Side-chain edits in a minibinder designed against a nuclear transport factor 2 family protein

The target was a nuclear transport factor 2 family protein from an Omnitrophica bacterium.

Target sequence: MTDIRTNIQELIQGLLDGKILETFEKFYDDEVIMSENRVDERVGKESNLHHEEFFVKNFTLNSLEFGEVIVEGNRAAIESTWDITFPDGNRVVQRQVSVQIWKDGRIIREDFYHA

Starting binder sequence: MTFEEIKKKLERLERLVEKRNLSLQSLINFYQDFYEAGGQYTEEQKKEIIERFNAVRKRFKEQQ

Structure prediction before any mutation:
């Protein structure tokens, strides 16, 4: 059984290295559910990949920082701060927590929370 | 995406930002939806969406 802490460390490093699409392909389940505050659900890797591809192509990731990482069994909570610029030049920053559910070395659900 | 549909999504963003419950990902997704569907809207419809979306992003930035 693969320790999800090791997987999460690799996922975080992949994101910090700017390997967003590769990291998504490696660690996200084909049927992954992703949501914002348990609303705005997107189901399936193909749909989520479309959003990630659009982001990588059209936005600028100015900086990405990770804070606390908490792991319990097959679940994790991860703090991050995303600083991005929209294609029209608008720059925004958000601090968030993602809650992940892992199965068989892949994320099957990730919910992002923010305030 | 019809104008009525995207307008409903925009109204939701407006409610969420008022409650300080709007995510950055929701802003990104809305921009993508608008970009992909923009050819279907009149110039007046685009202007309304853009002005309201800009106001949402302004409030969002003030909250960070």

Every structure and effect reported here came from computational prediction, and none was measured.

The first candidate carried I28->K in the binder's second helix. Of the starting design and this variant, the better predicted binder was the variant, which became the baseline. Like isoleucine, the lysine lay against target F55, F59 and I84, as its long hydrocarbon stem allows. Binder Y31 gained a contact with target D88, but such similar contacts did not clearly explain the improvement.

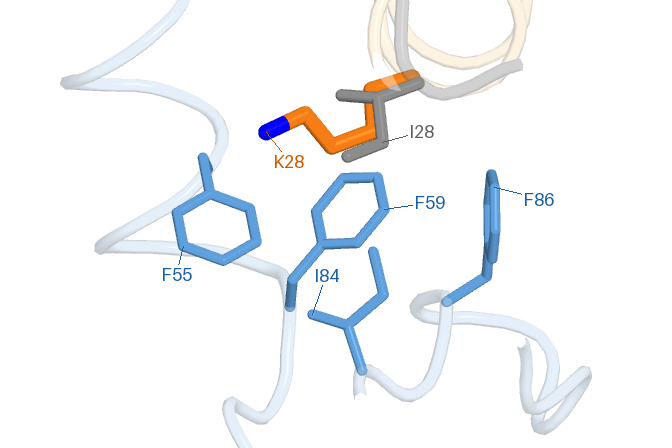
I28->K beside target F55, F59, I84 and F86, with the old side chain gray, the new one orange and target residues blue. In every panel, a dashed line is a polar contact in that particular model; the text goes by what most predictions agree on, which may be fewer bonds.

The N21->Q candidate, edited in the loop between the first two helices, brought no predicted gain or loss and was set aside. Asparagine had hydrogen-bonded to target N37, whereas glutamine, one carbon longer, only grazed it. That bond appeared dispensable in this baseline.

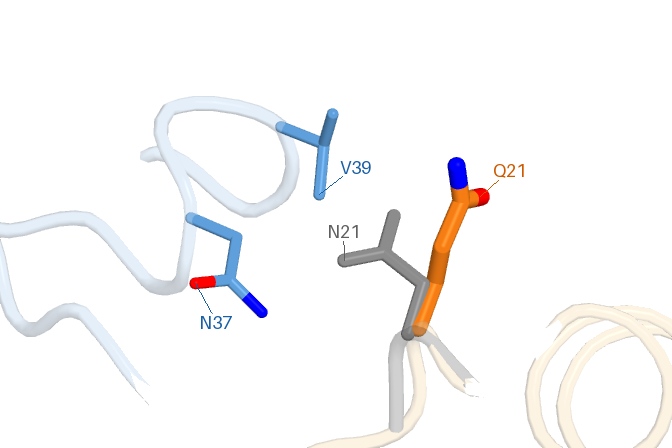
N21->Q with target N37 and V39.

With Y35->L in the second helix, engagement of the target was predicted to be impaired, and tyrosine was retained. Leucine preserved the contact with target F54 and added P87, but binder Y31 lost target F54 and F59, and binder Q32 lost its hydrogen bond to target H50. Despite gains around binder positions 12, 22 and 23, the aromatic ring may have been needed to seat its neighbors.

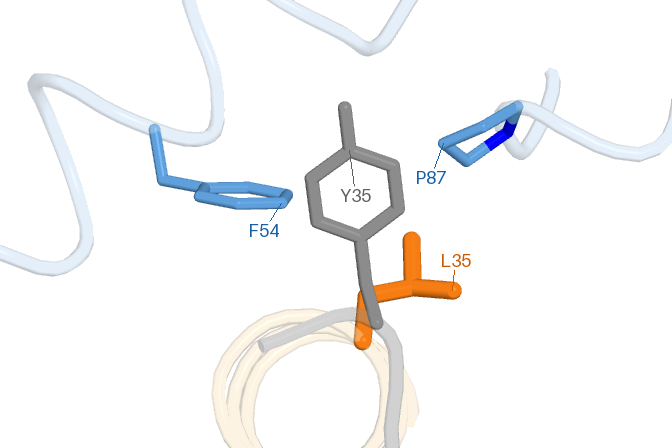
Y35->L with target F54 and P87.

Between the baseline and the loop candidate R20->G, the prediction favored the baseline. Arginine had only brushed target A115, and glycine was similarly marginal to H114 and A115. Binder Q32 lost its hydrogen bond to target H51, so the cost may have been indirect, perhaps through a looser loop.

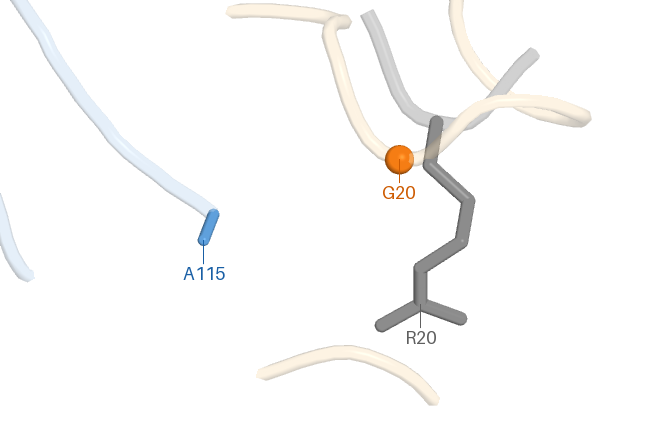
R20->G with target A115.

The L22->G candidate, in the same loop, was predicted to bind better and became the baseline. Leucine had made little contact with target Q94 and H114 in the preceding baseline, whereas glycine formed a backbone hydrogen bond to H114. Binder N21 also gained target V39, although binder F60 lost target Q94. Glycine's conformational freedom plausibly let the backbone settle against the target at this position.

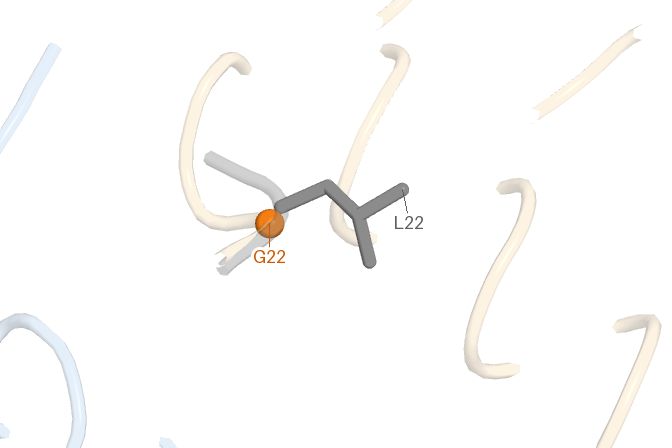
L22->G, with no target residue near enough to be drawn.

Introducing L16->I in the first helix was expected to weaken engagement, and the edit was dropped. Leucine had lightly touched target V39 and D40; isoleucine grazed only D40, and binder N21 lost its contact with V39. Branching close to the backbone suits a helix less well and may have shifted the adjoining loop.

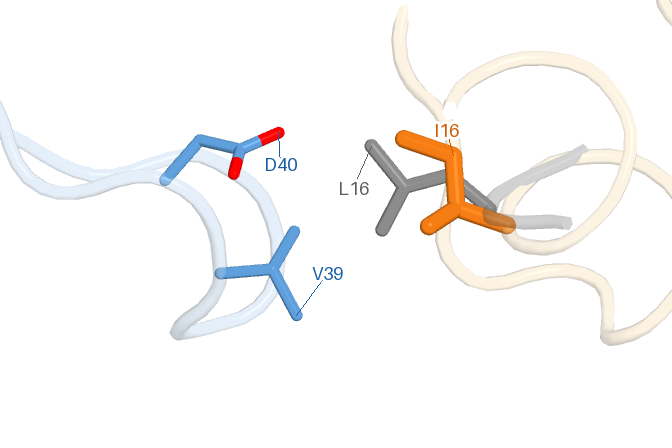
L16->I with target V39 and D40.

Neither the baseline nor the first-helix candidate R12->Q emerged as the better predicted binder, so arginine stayed. Its salt bridge to target D40 disappeared, and glutamine found no lasting partner. Binder E36 also lost its hydrogen bond to target H50, while binder Q25 gained target R42. The salt bridge seemed to contribute little, as is common for exposed ion pairs.

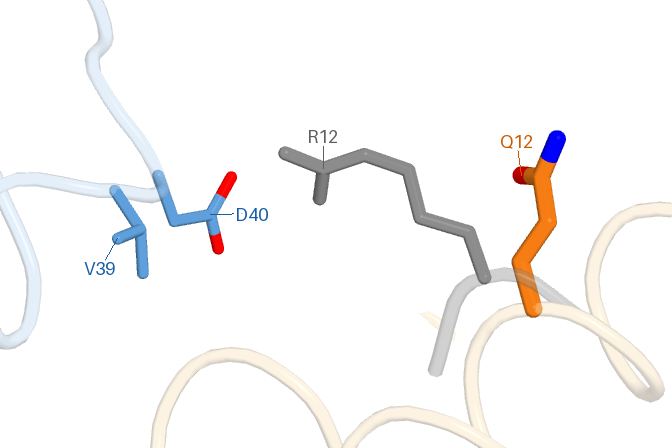
R12->Q with target V39 and D40.

The candidate with E36->Q, in the binder's second helix, showed no computed advantage or penalty and was not adopted. Glutamate had hydrogen-bonded to target H50, whereas glutamine merely skimmed target F54. Binder Q32 lost its bond to target H51, and binder Q25 gained target R42. Neither the charge nor the H50 bond appeared essential.

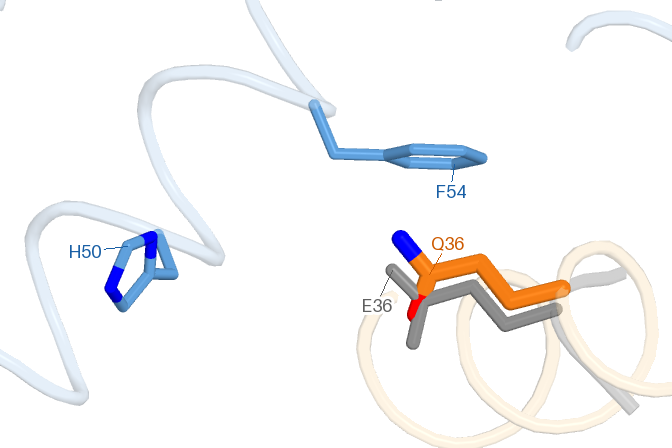
Binder E36->Q with target H50 and F54.

When the first helix took on L10->Q, predicted engagement declined, and leucine was kept. Neither residue made a consistent contact with the target, yet binder Y31 lost target F59. A polar replacement may have disturbed the packing among the binder's own helices, which hold the interface residues in place.

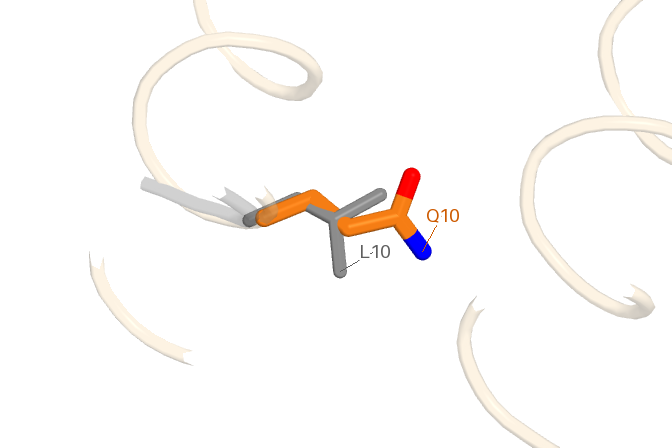
L10->Q, with no target residue within drawing range.

Compared with the second-helix candidate L27->N, the baseline was by far the better predicted binder. Leucine had rested against target F86, which the shorter, polar asparagine scarcely reached. Binder F53 also lost F86, binder K28 lost target I84, and binder Q32 lost its bond to target H51. The leucine therefore appeared to anchor a hydrophobic cluster around F86.

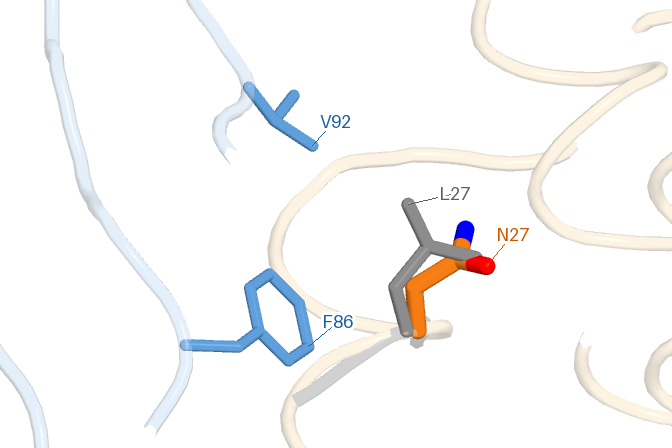
L27->N with target F86 and V92.

The K61->R candidate in the third helix left predicted binding about level and was not carried forward. Arginine kept lysine's hydrogen bond to target N90 but not its contact with V92. Binder L24 lost target F86, while binder Q25 gained target R42. Either long, basic side chain seemed adequate here.

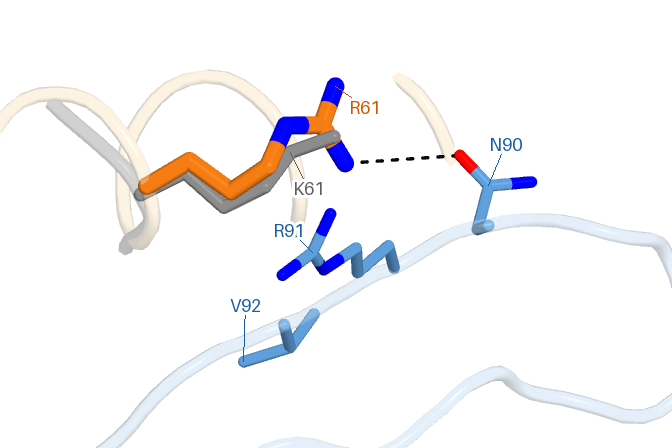
K61->R with target N90, R91 and V92.

Shortening the binder's glutamate through E36->D was predicted to impair engagement, and the baseline stood. The hydrogen bond to target H50 gave way to faint contacts with H50 and F54. Glutamine had lost that bond without penalty, so the likelier cause was aspartate's shorter reach or its weaker tendency to form a helix.

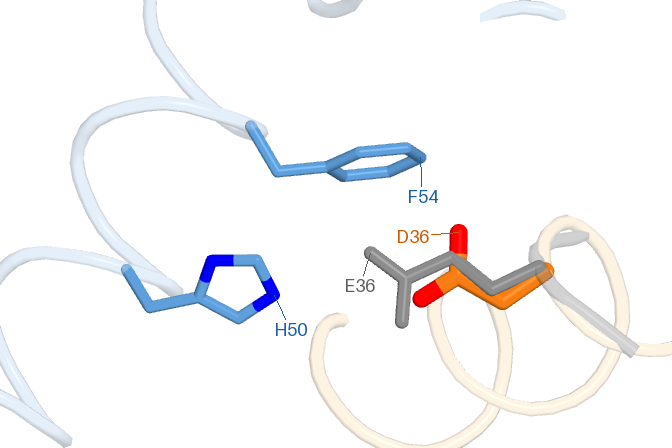
Binder E36->D with target H50 and F54.

Of the baseline and the third-helix candidate R57->Q, the prediction strongly preferred the baseline. Arginine had formed a salt bridge with target D88 while lying against F86 and N90; glutamine retained only N90. Binder F53 lost target F86 and binder Q32 lost its bond to target H51, although binder K28 gained F86. Arginine probably suited this site by supplying both a charge and a long surface for packing.

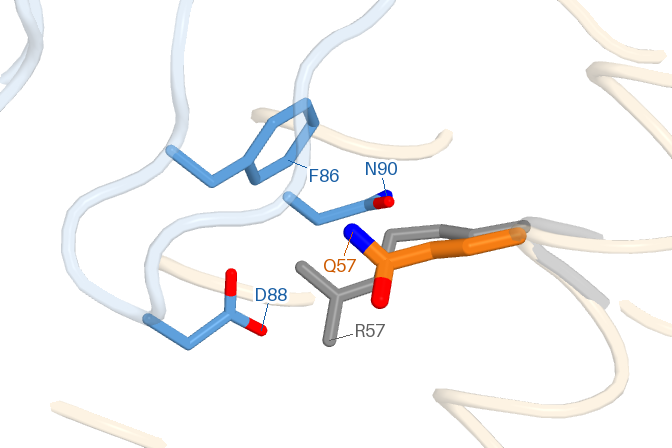
R57->Q with target F86, D88 and N90.

The Q32->S candidate in the second helix was computed to bind better and became the baseline. Glutamine had hydrogen-bonded to target H50 and H51 and touched F54; serine kept only F54. Binder K28 gained a salt bridge with target E52, and binder L16 and Q25 gained target D40 and R42, respectively. In exchange, K28 lost target I84, and binder Y31 lost target F54 and D88. The smaller side chain may have let the helix settle differently, outweighing the lost bonds.

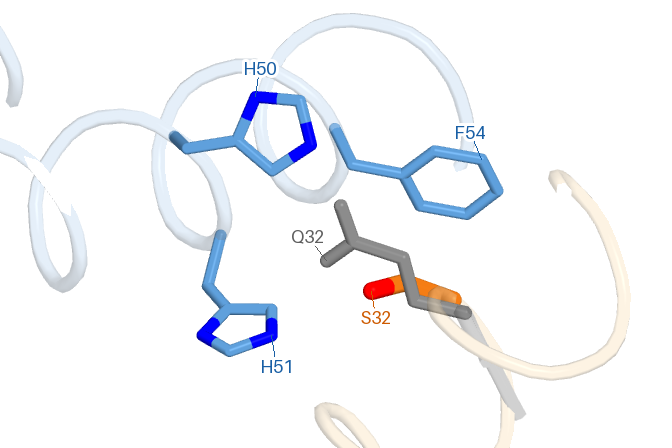
Q32->S with target H50, H51 and F54.

Applied to this baseline, N21->Q was expected to weaken engagement and was discarded. Glutamine kept asparagine's contact with target V39 but lost the hydrogen bond to N37, while binder Y31 regained target F54. The same edit had been neutral earlier, suggesting that the loop depended more on asparagine once G22 and S32 were present.

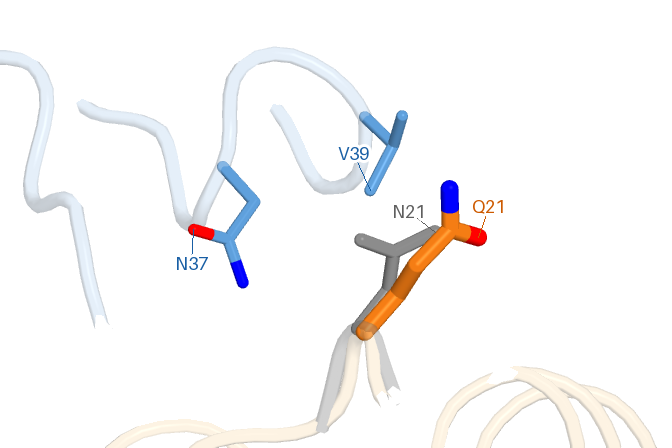
N21->Q with target N37 and V39.

Between the baseline and the K28->E candidate, the prediction favored neither, and lysine remained. Glutamate lost the salt bridge to target E52 and the contact with F86 but still lay against F55 and F59, and binder Y31 regained target F54. Tolerance of the charge reversal suggested that lysine's earlier advantage over isoleucine owed more to a flexible stem with a polar tip than to positive charge.

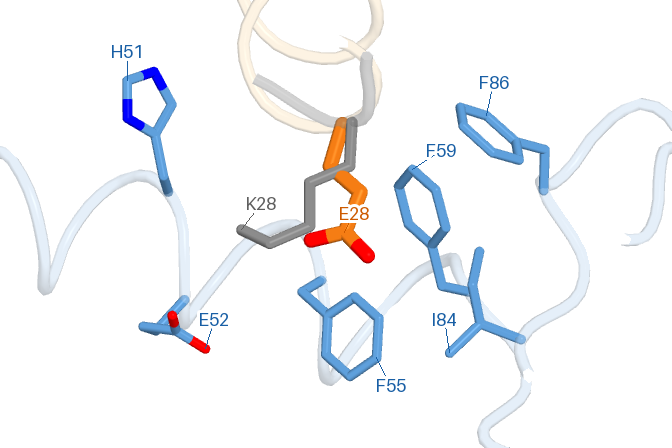
K28->E with target H51, E52, F55, F59, I84 and F86.

The E51->K candidate in the binder's third helix offered no predicted gain or loss and was left aside. Neither side chain held a stable contact with the target, consistent with a position whose charge mattered little.

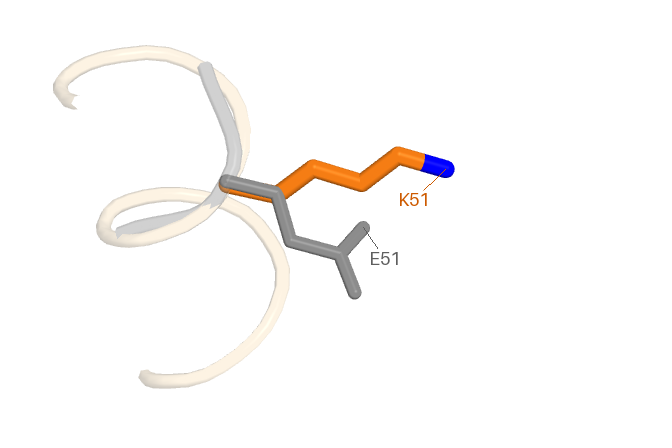
Binder E51->K, with no target residue close enough to be shown.

With R12->K, engagement was predicted to be preserved, and the baseline was unchanged. Lysine maintained the salt bridge to target D40, while binder Y31 gained target F54 and binder K28 lost target F86. Together with the glutamine result, this marked position 12 as permissive.

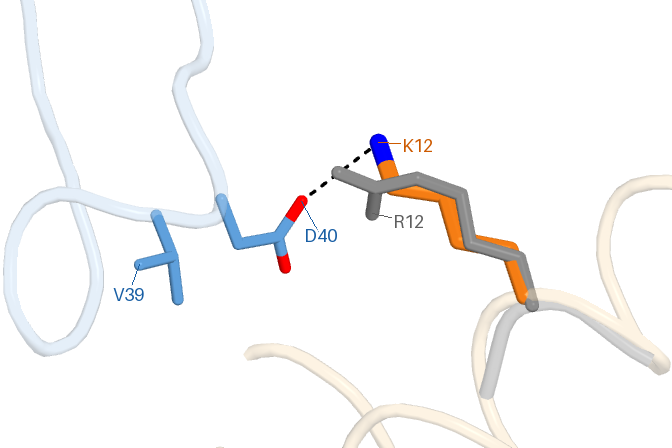
R12->K with target V39 and D40.

The best design overall combined I28->K, L22->G and Q32->S. It was predicted to bind far better than the starting design, with a confidently modelled interface.

Final binder sequence: MTFEEIKKKLERLERLVEKRNGSLQSLKNFYSDFYEAGGQYTEEQKKEIIERFNAVRKRFKEQQ

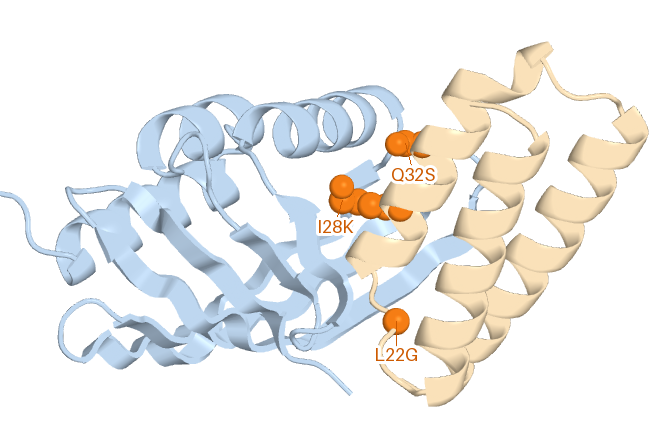
The final complex, with the target pale blue, the binder pale orange and side chains that differ from the start as orange spheres.

Taken together, the predictions favored a binder that covered the target's hydrophobic surface around F54, F55, F59 and F86. The clearest requirements were a hydrophobic leucine at binder position 27, against target F86, and an arginine at 57 spanning target F86 and D88. Binder L24, Y31, F53 and F60 also covered this surface or neighboring target V92, although they were never edited. Tyrosine was preferred to leucine at binder position 35, and a long side chain with a polar end, of either charge, suited position 28.

Elsewhere in the binder, the predictions favored a small serine at 32, glycine at 22 with its backbone bond to target H114, asparagine at 21 facing target N37, and glutamate or glutamine at 36. Positions 12, 51 and 61 tolerated the replacements tried. The changes to avoid were, above all, shorter neutral polar residues at 27 and 57, followed by aspartate at 36 and the edits L10->Q, L16->I and R20->G, which weakened predicted binding from positions that had little or no contact with the target when they were edited.